Substitutions in a minibinder against an OmpR/PhoB-type domain-containing protein

The target is an OmpR/PhoB-type domain-containing protein from Bacteroidota.

Target sequence, possibly a single domain: MKAVANKITTKKKYMTIKLKLPLHKFNAFNTAVLQYIPSFLNSNRIDIRDLPEDSRERLSRRVLLSLVEGLHLNLQKLQLKNSENISIKMSEAECIALFYLLRNIPIQAGDIFTYSIINQCIQDIHRLLIQPSYNQQASSIFKLLN

Starting binder sequence: SIEKEFKELIKLINNGASAKELDKQFDKILEARKEAKENEDGEEAEEYFQEAALPLLKWFEKQSQ

All structures and outcomes here are a model's predictions, and none has been checked by experiment.

1. Q: What does tyrosine in place of the binder's Gly16 do? A: By the model, the chance of binding is about the same. This loop glycine only grazes target Arg56, and tyrosine finds no lasting partner. The starting design stays.

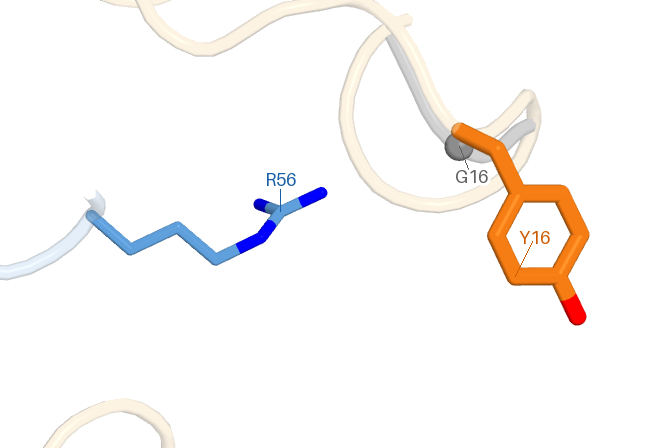
Tyrosine in place of Gly16 near target Arg56, with the old residue gray, the new one orange and the target's residues blue. Here and below, any dashes link polar atoms that lie close in one sampled model; the text goes by what most predictions agree on, which may be fewer bonds.

2. Q: What about glutamine in place of Phe26, in the binder's second helix? A: Binding becomes far less likely, by the model. Phenylalanine rests against target Leu59, Arg62 and Val63, whereas the glutamine variant cannot be placed reliably. That patch probably needs a large nonpolar partner, and Phe26 stays.

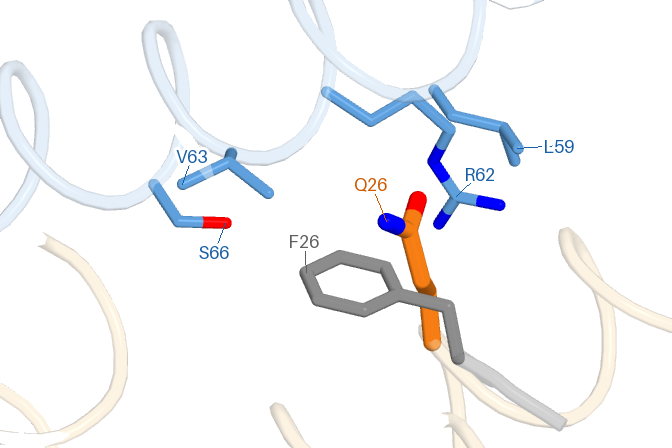
Glutamine in place of Phe26, with target Leu59, Arg62, Val63 and Ser66.

3. Q: How does methionine in place of Glu51, in the binder's third helix, fare? A: The model finds this design far more likely to bind. Glutamate hardly reaches target Lys13 and Tyr14, while methionine settles against both, plausibly because a flexible nonpolar chain suits their hydrocarbon surfaces. The binder also shifts, and its Tyr48 hydrogen-bonds to target Lys13. Met51 is carried forward.

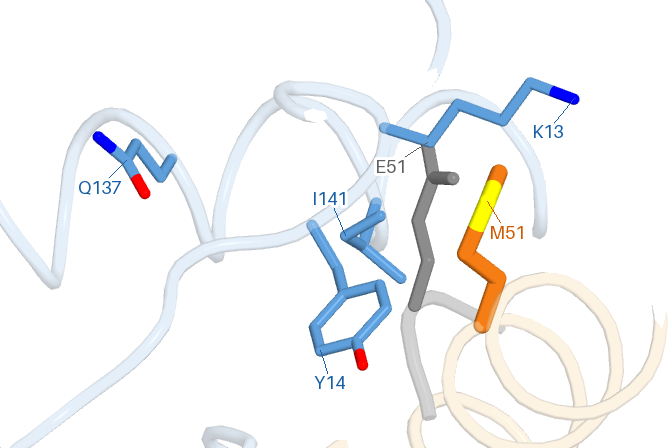
Methionine in place of Glu51, with target Lys13, Tyr14, Gln137 and Ile141.

4. Q: What follows from valine in place of Asp27 and lysine in place of Glu47, in the binder's second and third helices? A: Binding is more likely, by the model. Val27 trades a salt bridge with target Arg62 for packing, and Lys47 lies against target Tyr14 as glutamate does. Binder Lys20 and Leu30 gain contacts with target Glu53 and Arg62, respectively. Neither substitution can be credited alone, and both are kept.

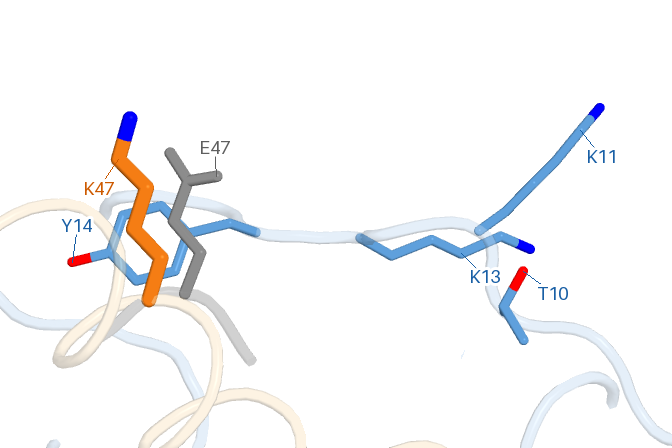
Lysine in place of Glu47, with target Thr10, Lys11, Lys13 and Tyr14.

5. Q: What if the binder has glutamate in place of Met51 and tryptophan in place of Phe60, both in helix three? A: By the model, it is less likely to bind than the best design so far. Position 51 only skims the target before and after. Tryptophan leaves target Leu59, reaches Glu57 and Tyr100, and hydrogen-bonds to Ser60. Step 3 suggests that losing methionine contributes, but tryptophan's share is unknown. Neither is kept.

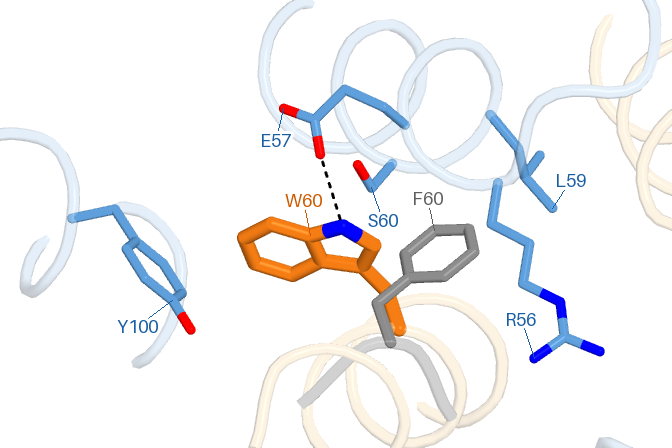
Tryptophan in place of Phe60, with target Glu57, Leu59, Ser60 and Tyr100.

6. Q: What comes of glutamine in place of Ala19, in the binder's second helix? A: The modelled likelihood of binding falls sharply. Both residues touch target Arg56, but binder Gln63 loses a hydrogen bond to that arginine, while binder Asn14 gains one to the backbone of target Ile8. The site may have room only for a small side chain. Ala19 stays.

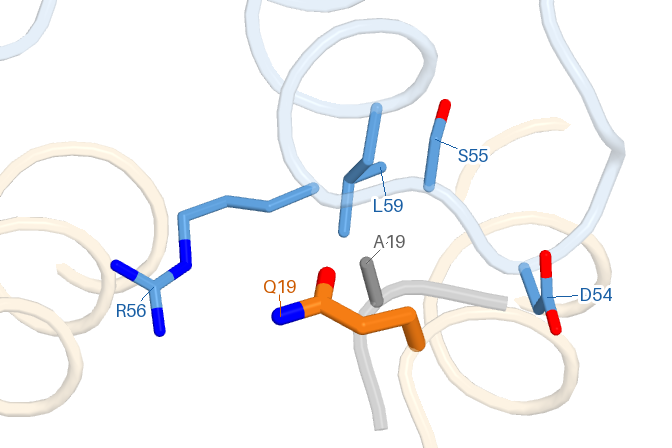
Glutamine in place of Ala19, with target Asp54, Ser55, Arg56 and Leu59.

7. Q: And asparagine in place of Asp23, in the same binder helix? A: The model rates binding less likely. Aspartate forms salt bridges with target Arg58 and Arg62, whereas asparagine keeps the packing but offers only a hydrogen bond to Arg62. Their shapes are similar, so the negative charge probably matters. Asp23 remains.

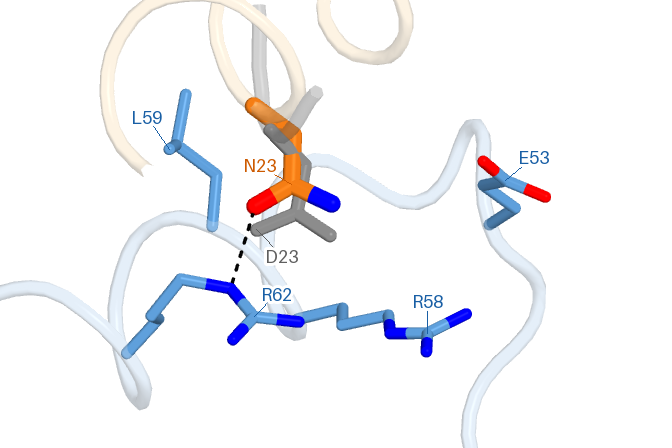
Asparagine in place of Asp23, with target Arg58, Leu59 and Arg62.

8. Q: What does histidine in place of Lys20, also in the binder's second helix, do? A: Predicted binding is about as likely as before. A salt bridge to target Glu53 gives way to a hydrogen bond with its backbone, perhaps an even trade, and contact with target Asp54 persists. Lys20 stays.

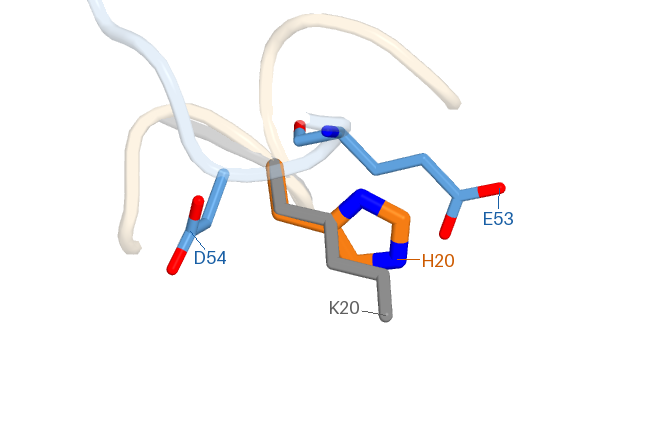
Histidine in place of Lys20, with target Glu53 and Asp54.

9. Q: How does the binder fare with phenylalanine in place of Asp23 and asparagine in place of Leu30, along helix two? A: It is far less likely to bind, by the model. Phe23 touches target Leu59 and Arg62 but cannot form the salt bridges. Asn30 lacks leucine's contact with target Arg62, and binder Phe26 and Val27 lose theirs too. The fit around this arginine seems to unravel, though the blame cannot be divided. Both are dropped.

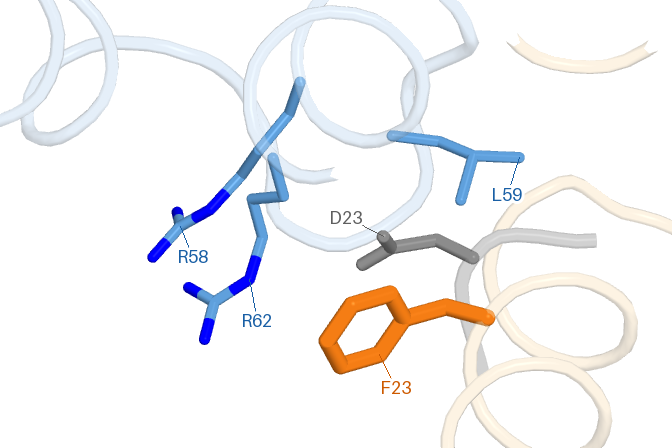
Phenylalanine in place of Asp23, with target Arg58, Leu59 and Arg62.

10. Q: What about leucine in place of Phe60, in the binder's third helix? A: By the model, binding becomes more likely. Leucine keeps the contacts with target Leu59 and Ser60 and adds Arg56, so a smaller nonpolar side chain may fit better. Binder Asn14 gains a hydrogen bond to the backbone of target Ile8, and binder Gln63 loses one to target Arg56. Leu60 joins the best design so far.

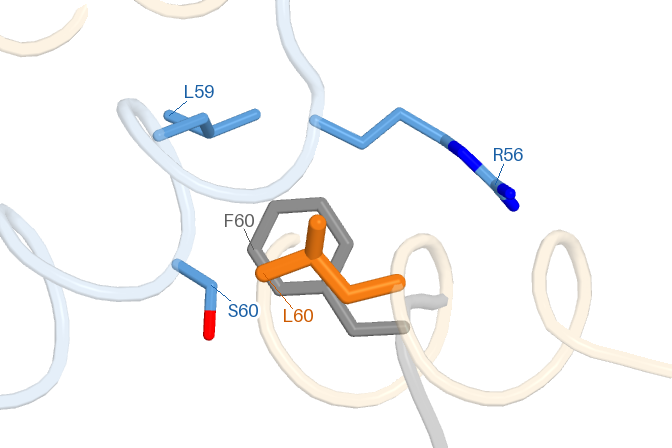
Leucine in place of Phe60, with target Arg56, Leu59 and Ser60.

11. Q: What happens with aspartate in place of Asn14 and isoleucine in place of Lys47, in the binder's first and third helices? A: The model sees little change in the chance of binding. Position 14 lets go of target Lys7 and Ile8, and position 47 of target Tyr14. The binder shifts, and its first helix also leaves target Thr10, suggesting that these contacts are dispensable. Neither substitution is adopted.

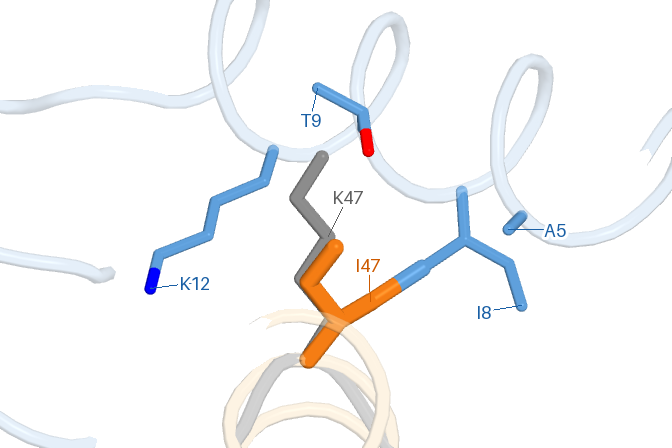
Isoleucine in place of Lys47, with the old binder overlaid on the new pose near target Ala5, Ile8, Thr9 and Lys12.

12. Q: And tryptophan in place of Asn14 with valine in place of Lys58, in those same binder helices? A: Binding is about equally likely, by the model. Trp14 has no steady partner, and the shifted binder loses contacts with target Lys7, Ile8 and Thr10. Val58 gives up a salt bridge to target Glu92 and merely brushes Tyr134 and Ala138, so that bridge appears optional. The pair is set aside.

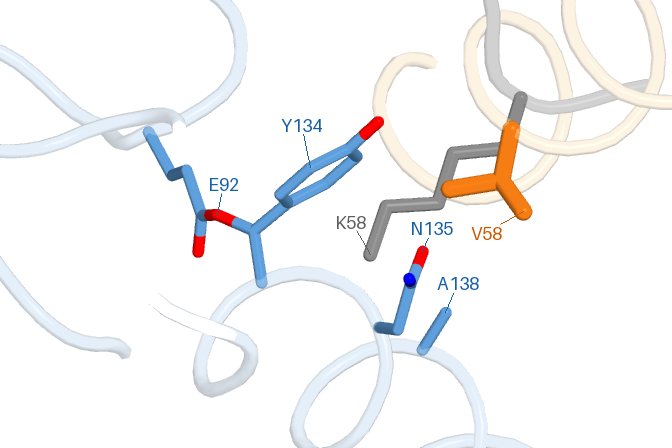
Valine in place of Lys58, with target Glu92, Tyr134, Asn135 and Ala138.

13. Q: What does asparagine in place of Gln50, in the binder's third helix, do? A: The predicted chance of binding holds roughly steady. The shorter amide loses a hydrogen bond to target Glu94 but keeps one to Ser91 and still touches Tyr14 and Glu94, which apparently suffices. Gln50 stays.

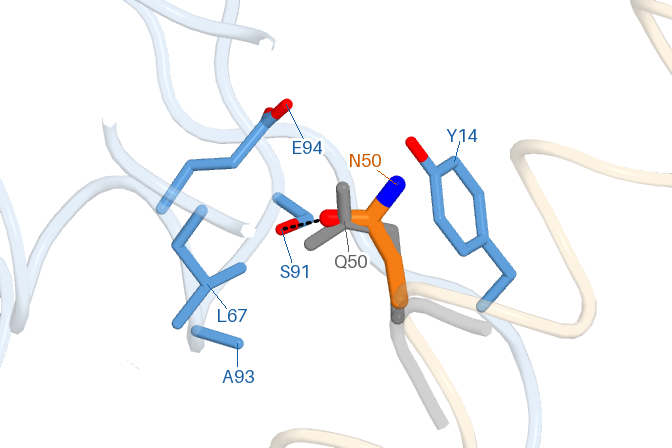
Asparagine in place of Gln50, with target Tyr14, Ser91 and Glu94.

14. Q: How about phenylalanine in place of Leu56, further along that binder helix? A: This design is less likely to bind, by the model. The ring keeps leucine's contacts with target Leu59 and Val63 and adds Ser60, but the binder moves and its Lys20 loses the salt bridge to target Glu53. The extra bulk may displace the helices. Leu56 remains.

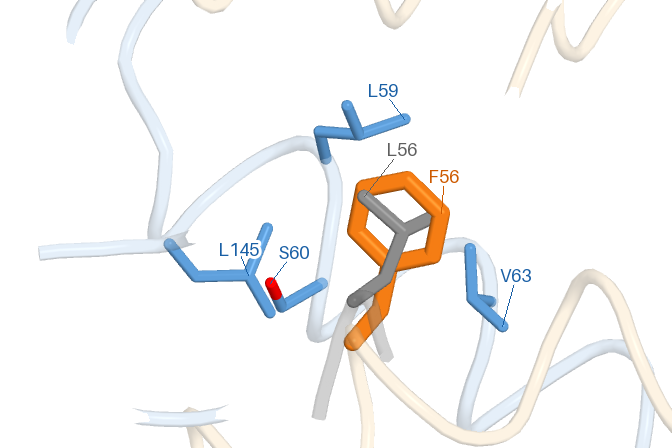
Phenylalanine in place of Leu56, with target Leu59, Ser60, Val63 and Leu145.

15. Q: What follows from arginine in place of Glu61, late in the binder's third helix? A: The model finds binding about as likely either way. Glutamate has no lasting contact, while arginine hydrogen-bonds to target Ser140 and leans on Ile141. These added contacts seem to count for little, and Glu61 stays.

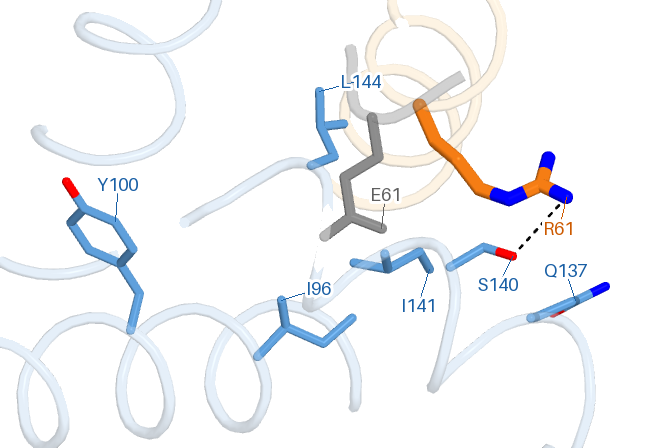
Arginine in place of Glu61, with target Ser140, Ile141 and Leu144.

16. Q: What if the binder's second helix has isoleucine in place of Phe26? A: Binding is predicted to be less likely. Phenylalanine spans target Arg62, Val63 and Ser66, but isoleucine reaches only Arg62. Together with step 2, this suggests that the ring's breadth matters as well as its nonpolar character. Phe26 is retained.

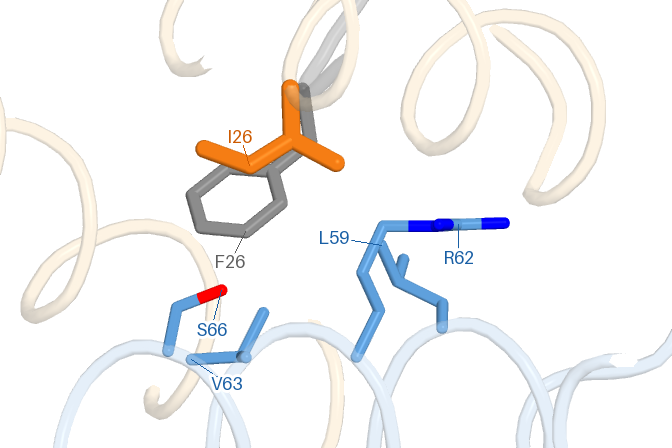
Isoleucine in place of Phe26, with target Leu59, Arg62, Val63 and Ser66.

17. Q: What comes of tyrosine in place of Glu44, in the binder's third helix? A: The likelihood of binding is essentially unchanged, by the model. Neither side chain holds a target contact, which probably explains the result, although binder Asn14 slips off target Lys7. Glu44 stays.

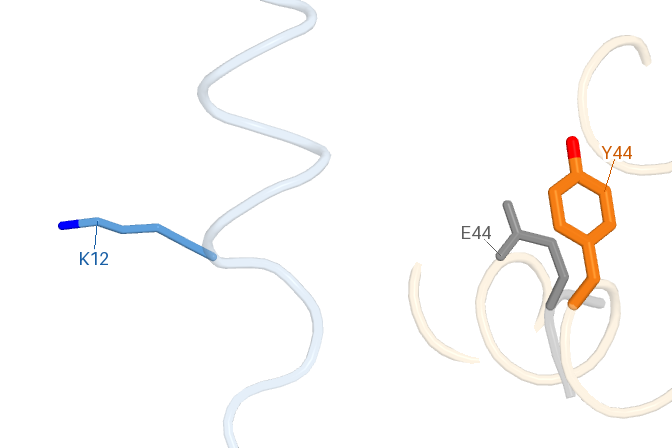
Tyrosine in place of Glu44, with target Lys12.

18. Q: How do aspartate in place of Ala19 and phenylalanine in place of Ala53, in the binder's second and third helices, fare? A: The model makes binding far less likely. The alanines sit against target Arg56 and Leu67, respectively, and the variant has no dependable position on the target. Crowding is plausible, though either substitution could be responsible. Both alanines stay.

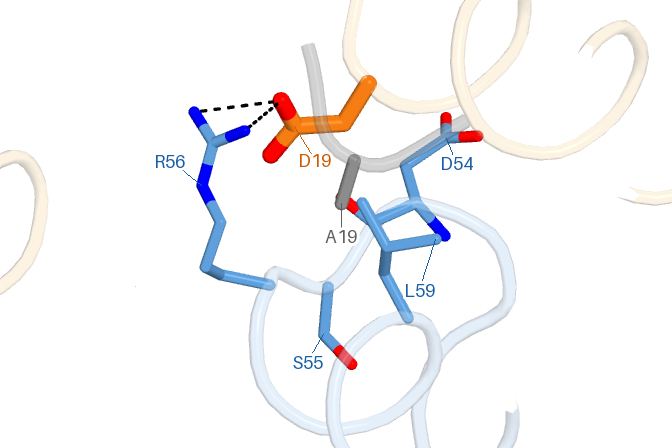
Aspartate in place of Ala19, with target Asp54, Ser55, Arg56 and Leu59.

19. Q: What about aspartate in place of Gln50 and phenylalanine in place of Leu60, in the binder's third helix? A: By the model, this is less likely to bind than the best design so far. Asp50 exchanges hydrogen bonds to target Ser91 and Glu94 for one to Tyr14, and puts a negative charge beside Glu94. Phe60 leaves target Arg56 and reaches Val63 and Leu144. Repulsion and the reversal of step 10 may both contribute. Neither is kept.

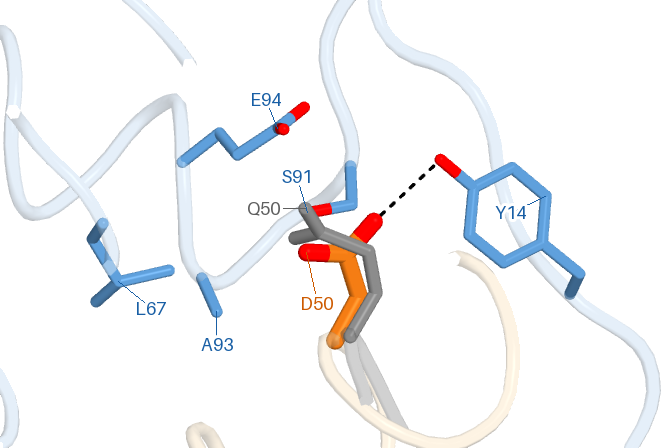
Aspartate in place of Gln50, with target Tyr14, Ser91 and Glu94.

The overall best design comes from step 10 and carries Val27, Lys47, Met51 and Leu60. By the model, it is far more likely to bind than the starting design, and its interface is predicted with confidence.

Final binder sequence: SIEKEFKELIKLINNGASAKELDKQFVKILEARKEAKENEDGEEAEKYFQMAALPLLKWLEKQSQ

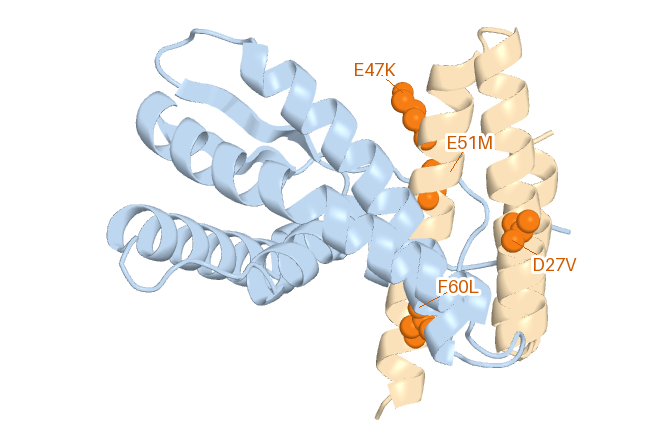
The final complex, with the target pale blue, the binder pale orange and the side chains that differ from the start as orange spheres.

The predictions favor a binder whose second and third helices cover the target helix from Arg56 to Leu67. In binder helix two, that means a small residue at 19, a negative charge at 23 facing target Arg58 and Arg62, and an aromatic ring at 26. In helix three, they favor methionine at 51 beside target Tyr14, leucines at 56 and 60 against target Leu59, and probably a neutral amide at 50 and a small residue at 53.

Binder positions 14, 16, 20, 44, 47, 58 and 61 appear more tolerant. The predictions argue against added bulk at 19, aromatic rings at 56 or 60, loss of the charge at 23 or the ring at 26, and possibly an acidic residue at 50 next to target Glu94.